User: Here is a 78-residue minibinder against putative thioredoxin-2 from Pseudomonadota.

Starting design: QFLFLSARSRRRADRMIRRFLRQEGRDGDEEAFERLLALLRRYGLIRSEAEVEAVRRAYEEGDAYQYAYRLARRAAAQ

Target: MSSRSAVPPTVPEPDAPTSDNVWVICLCAQWCHQCRDLQPAFSMLRLQQPDVRWVWVDIEDHSEMVEALDIETFPTYMVVADDEVKVLAPGPTNTDVLNHFARMHASSRSGQGLNNPPLWAVFQAIRSWAQGT

This is the structural model for those sequences.
């Protein structure tokens, strides 16, 4: 019954402005048990919600991309929307809570305070890496 | 917190702890934890019995590797 009306909204053309692309980047490490517990469910989000760019970054495998970030706690999330990093902060390990967290930050106008060229450069590196894979 | 350690020593501690985490942190059993504890002491990231107890408490809570990572990163950031 619930799946009968599951026609997704029209997705803008690939060359359209990026305002419709939300990125949720999870920064994690394999030695962190919360990360290991989260990772399978995070991967399912990627399949279930393809209109959001759910990206998993292992900070040990990709240290040069994220070295500029001073991160002490995992999982840490970077949410990017409207060509702006909305948040870089520790966040939930439950995927239902994560969905809410991501939507709240992606739509927030108050999150624009991360006007930080080094932080934007980190996102661009991650985006470039994720699109080439 | 790491005023006892020179900048060179703090960077070395960070490198050694992070190498340990990459090599042994996924399959961490009690023996791996005891090696981590020994490394933290060897490189001066923990010194007092209270600090040792804090790391043991983190291990009992399933959080020792993130705790050790935090210590190493804070030392390097001094």
């Amino acid at each position: 019954m619930s799946s009968r009306s599951a026609v997704p909204p029209t997705v803008p053309e690939p060359d359209a402005p990026t305002s419709d692309n939300v990125w949720v980047i999870c920064l994690c490490a394999q030695w962190c048990h919360q990360c290991r517990d989260l990772q399978p469910a995070f991967s399912m989000l990627r399949l279930q919600q393809p209109d959001v760019r759910w990206v998993w970054v292992d900070i040990e495998d990709h240290s040069e991309m994220v070295e500029a970030l001073d991160i002490e706690t995992f999982p840490t999330y970077m949410v990017v929307a409207d060509d702006e990093v909305k948040v870089l902060a520790p966040g939930p390990t439950n995927t239902d809570v994560l969905n809410h967290f991501a939507r709240m930050h992606a739509s927030s106008r108050s999150g624009q305070g991360l006007n930080n060229p080094p932080l934007w450069a980190v996102f661009q590196a991650i985006r470039s890496w994720a699109q080439g894979t | 917190q790491f005023l006892f350690l020179s900048a060179r020593s703090r960077r070395r501690a960070d490198r050694m702890i992070r190498r340990f985490l990459r090599q042994e942190g996924r399959d961490g059993d009690e023996e791996a934890f005891e090696r981590l504890l020994a490394l933290l002491r060897r490189y001066g990231l923990i010194r007092s019995e209270a600090e040792v107890e804090a790391v043991r408490r983190a291990y009992e809570e399933g959080d020792a590797y993130q705790y050790a990572y935090r210590l190493a990163r804070r030392a390097a950031a001094q």

How does it sit?

Advisor: Mainly on its first and fourth helices. Binder L21, Y65 and Y69 gather around target W31, while binder Q66 hydrogen-bonds to the backbone of target F74. Binder R18 and R22 form salt bridges with target E60, as binder R74 does with target E72. All structures and binding effects here are computed, not measured, and may be mistaken.

User: What does Q1N+G28E+I46V do?

Advisor: It gives a better predicted binder, which becomes the incumbent, the design to build on and beat. In a binder loop, E28 gains a salt bridge to target R36, where glycine had no lasting contact. That pairing plausibly helps, since the other two positions stay off the interface, but the mutant doesn't isolate it.

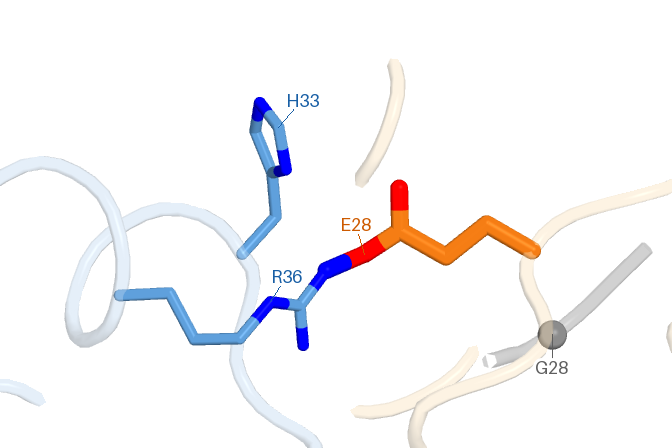
G28E beside target H33 and R36, with the old side chain gray, the new orange and target residues blue. Each close-up shows one of several predicted models, with close polar atoms joined by dashes; the text goes by what most predictions agree on, which may be fewer bonds.

User: And Y65S?

Advisor: This mutant is a much poorer predicted binder. The fourth-helix tyrosine lies against target W31, and with serine the binder cannot be placed reliably. Serine probably offers too little surface to the broad tryptophan ring.

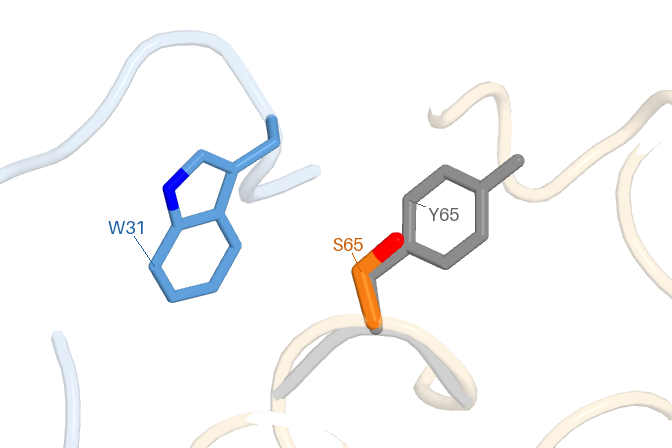
Y65S laid onto the earlier pose, with target W31.

User: What about G62K?

Advisor: It is a better predicted binder and the new incumbent. The loop glycine only grazes target H33 and Q34, whereas lysine rests against H33. Its long hydrocarbon stem likely supplies packing that glycine cannot.

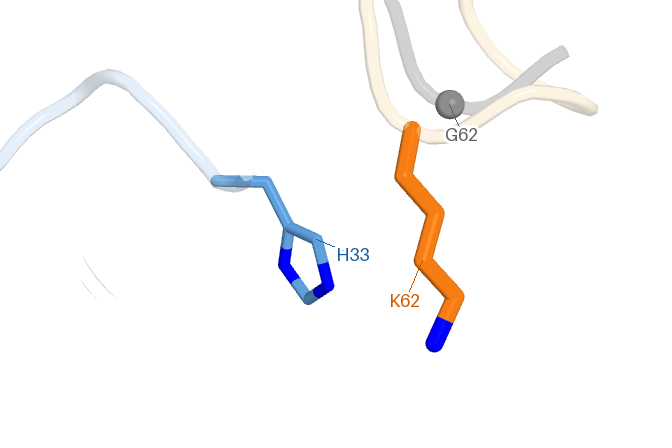
G62K with target H33.

User: How does G25Y fare?

Advisor: The result is a poorer predicted binder. Where the loop glycine skims the target, tyrosine presses on target Q30 and W31 and hydrogen-bonds to the Q30 backbone. Binder D27 also pairs with target R36. However, binder R26 leaves Q30 and binder E28 leaves target H33, so the new contacts may cost more than they bring.

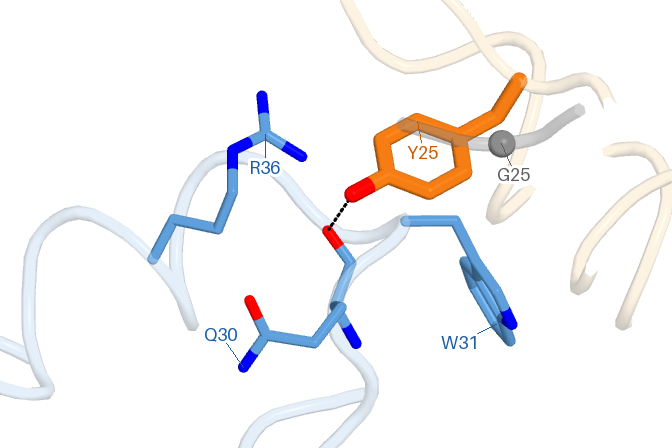
G25Y with target Q30, W31 and R36.

User: And R18H+Y65N?

Advisor: That makes a poorer predicted binder, sitting differently. On the first helix, H18 trades arginine's faint contacts for a hydrogen bond to target E72, while binder N65 loses target W31. The missing ring is a likely cause, given Y65S.

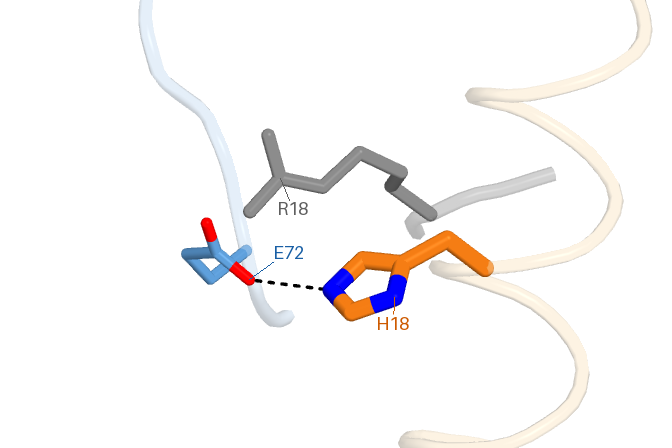
R18H with target E72, the old binder laid onto the new pose.

User: What happens with K62E+R70K?

Advisor: It is a far poorer predicted binder, with no dependable placement. In the incumbent, K62 meets target H33 and R70 meets target E72. Reversing one charge or losing the other's flat guanidinium group could each matter.

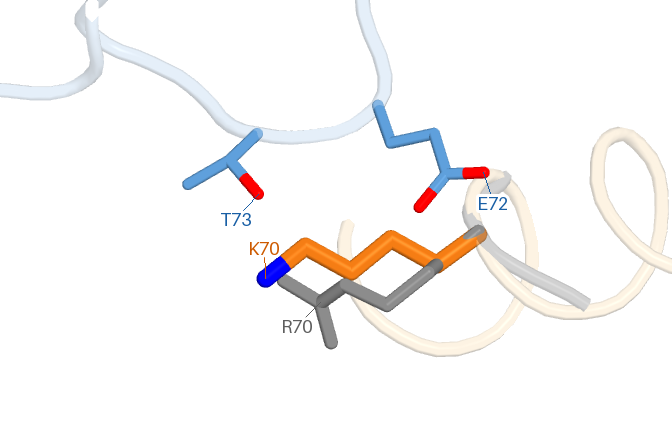
R70K laid onto the earlier pose, with target E72 and T73.

User: How about L21F+Y65F+Y69A?

Advisor: A much poorer predicted binder results, and its position is uncertain. All three original residues touch target W31, and Y69 also reaches target E72 and F74. Alanine may hollow out this cluster and F21 may crowd it, but their effects cannot be separated from the lost hydroxyl at 65.

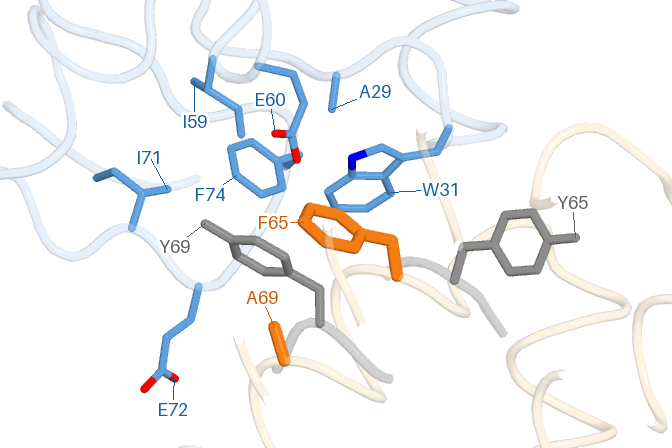
Y69A and Y65F laid onto the earlier pose, with target residues including W31, E72 and F74.

User: And E28L+Y65W?

Advisor: This too is a far poorer predicted binder, lacking a reliable pose. Leucine cannot reproduce E28's hydrogen bond to target H33 or its salt bridge to target R36. Tryptophan keeps position 65 aromatic but may fit awkwardly against target W31.

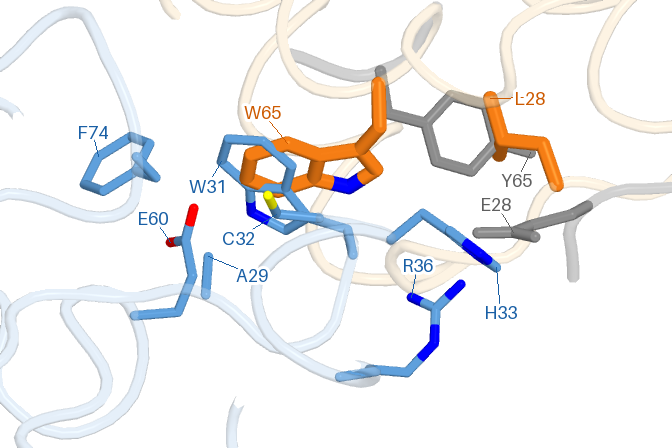
E28L and Y65W laid onto the earlier pose, with target residues including W31, H33 and R36.

User: What does R22S+K62R+Y69L give?

Advisor: A much poorer predicted binder, with no convincing arrangement. Serine cannot keep R22's salt bridge to target E60, and leucine removes a ring lying against target W31, E72 and F74. Either could be responsible, as could the bulkier arginine by target H33.

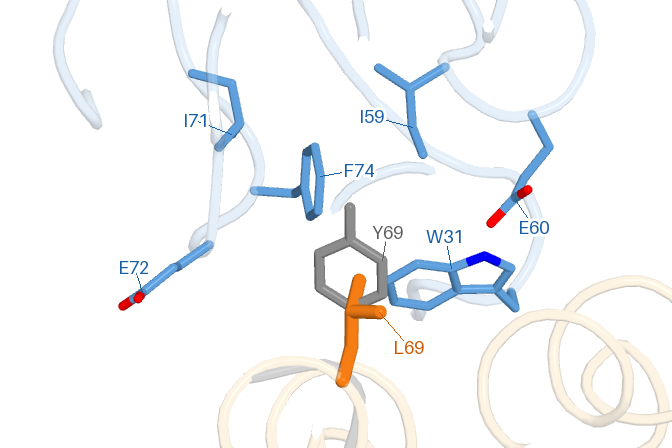
Y69L laid onto the earlier pose, with target residues including W31, E72 and F74.

User: And R22K+Q66M+R73K?

Advisor: The mutant is a far poorer predicted binder and adopts another pose. Binder K22 loses target E60 and just brushes target E72, while binder K73 loses already marginal contacts. Binder M66 leaves target T73 and F74, perhaps because it lacks the amide that suits hydrogen bonding to backbone.

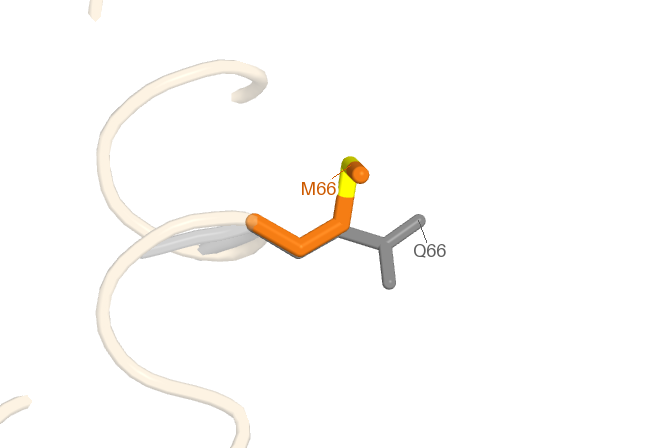
Q66M, with the old binder laid onto the new pose and no target residue near enough to draw.

User: What about R22H+R26Y?

Advisor: It comes out a much poorer predicted binder. Binder H22 still touches target E60 and hydrogen-bonds to target D61, but the salt bridge is gone. In the binder's loop, Y26 gives up target Q30, and E28 loses target H33 and R36. The damage seems to spread beyond the replaced residues.

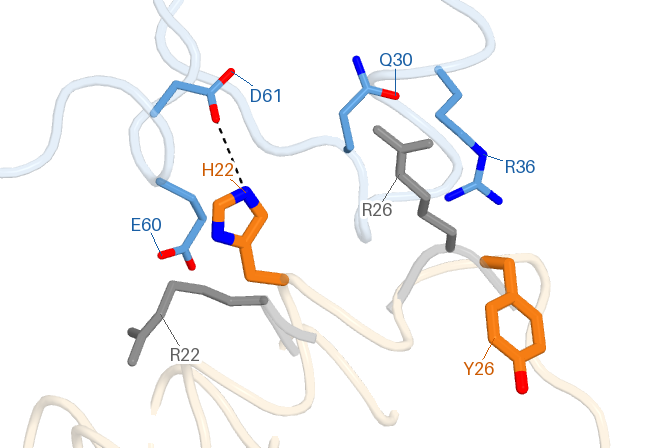
R22H and R26Y with target Q30, R36, E60 and D61.

User: How does R26I+D63N+Y65K do?

Advisor: It is a poorer predicted binder, with an altered pose. Binder R26 and Y65 rest on target Q30 and W31, and binder D63 grazes target Q34, but none of their replacements holds a contact. Losing the tyrosine may again contribute.

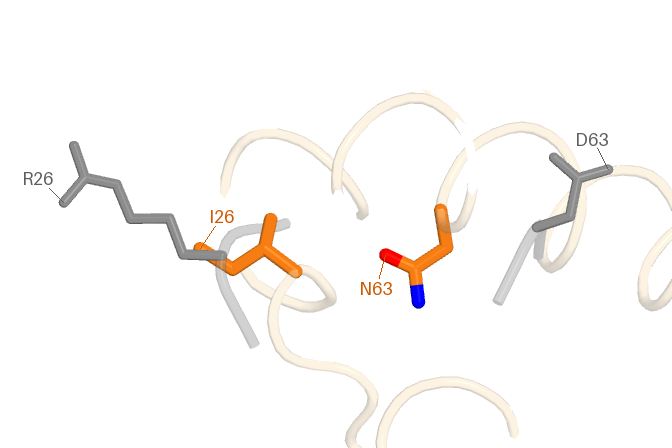
R26I and D63N, with the old binder laid onto the new pose and no target residue near enough to draw.

User: And K62G+Q66L?

Advisor: This pair yields a far poorer predicted binder. The pose changes, with position 62 releasing target H33 and position 66 releasing target T73 and F74. Glycine undoes an earlier gain, and leucine's side chain cannot hydrogen-bond, so both plausibly hurt.

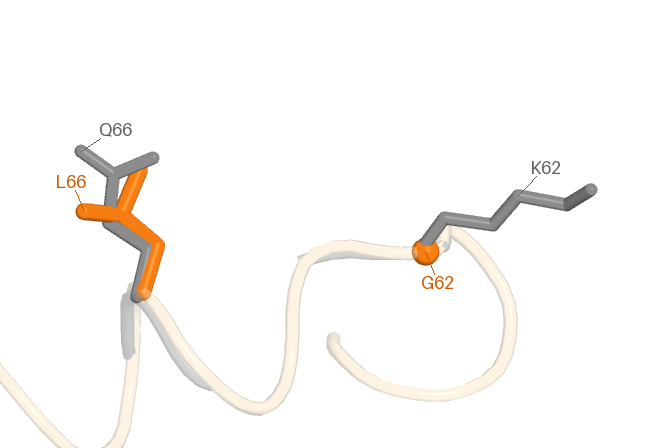
Q66L and K62G, with the old binder laid onto the new pose and no target residue near enough to draw.

User: What comes of L21V+E30L?

Advisor: A better predicted binder, which takes over as incumbent. Valine touches target W31 as leucine does, and position 30, in the binder's second helix, has no lasting target contact either way. The contacts don't explain the gain.

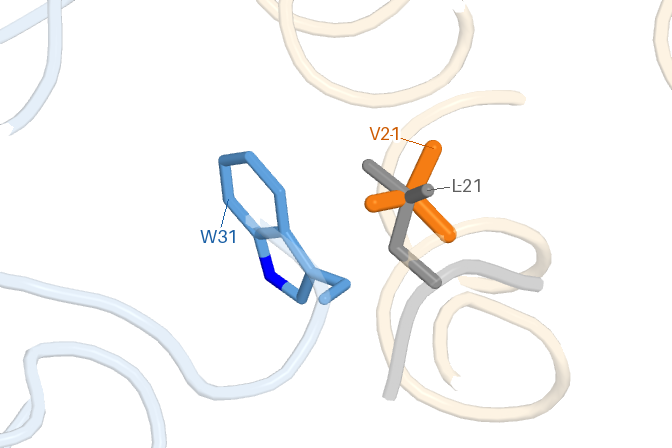
L21V with target W31.

User: And V21L+E28G?

Advisor: That is a much poorer predicted binder. Leucine still meets target W31, but glycine loses E28's bonds to target H33 and R36, although binder D27 now touches H33. This supports a role for the glutamate, though V21L may share the blame.

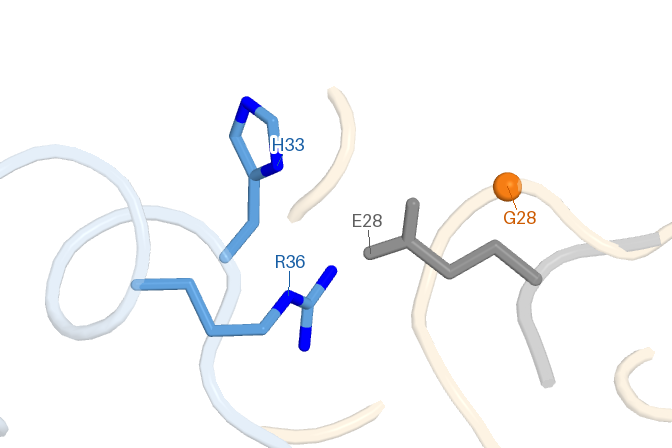
E28G with target H33 and R36.

User: What about V21L+Y65S?

Advisor: It is a far poorer predicted binder, even though both positions still touch target W31. Binder R18 and R22 gain polar contacts around target E60 and D61. Meanwhile, binder E28 loses its hydrogen bond to target H33, and binder Y69 and R73 lose their respective contacts with target E72 and D70. Serine's touch apparently cannot substitute for a ring.

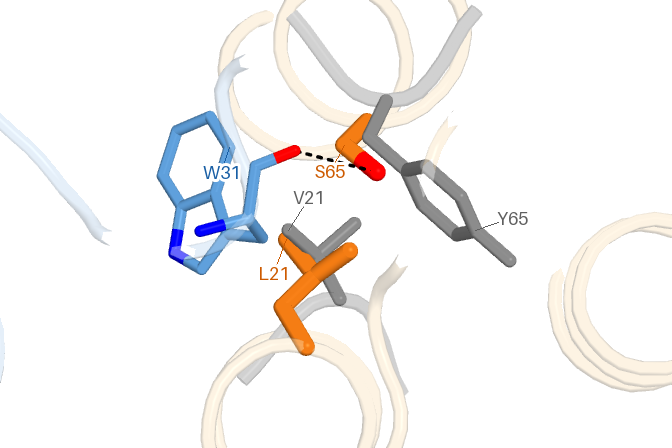
V21L and Y65S with target W31.

User: Which design comes out best overall?

Advisor: The one carrying Q1N+L21V+G28E+E30L+I46V+G62K, a far better predicted binder than the start, with a confidently modelled interface.

Its sequence: NFLFLSARSRRRADRMIRRFVRQEGRDEDLEAFERLLALLRRYGLVRSEAEVEAVRRAYEEKDAYQYAYRLARRAAAQ

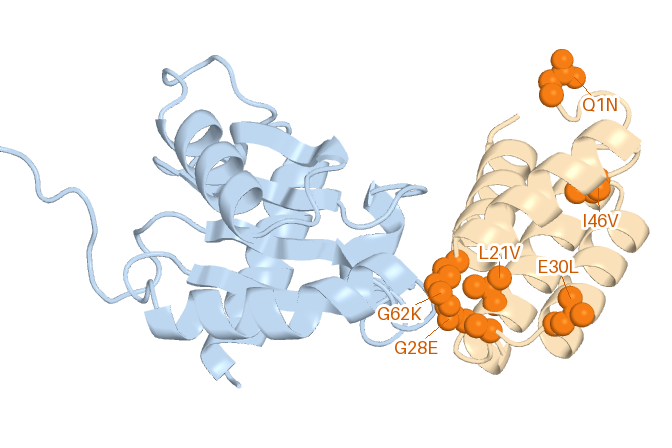
The final complex, with the target pale blue, the binder pale orange and side chains changed from the start as orange spheres.

User: So what does this target want from a binder?

Advisor: The predictions favor a hydrophobic cluster around target W31, made of binder V21, Y65 and Y69, with binder Q66 alongside to hydrogen-bond to the backbone of target F74. Around it, they favor complementary charges: binder R22 by target E60, binder R70, R73 and R74 by target D70 and E72, and binder E28 facing target R36 and H33. Long loop side chains add packing, binder K62 on target H33 and binder R26 on target Q30.

The clearest things to avoid are serine at binder position 65 and tyrosine at 25, each tested alone. Combined replacements also argue, less directly, against shrinking Y69, making Q66 or E28 nonpolar, and replacing R22, even with lysine.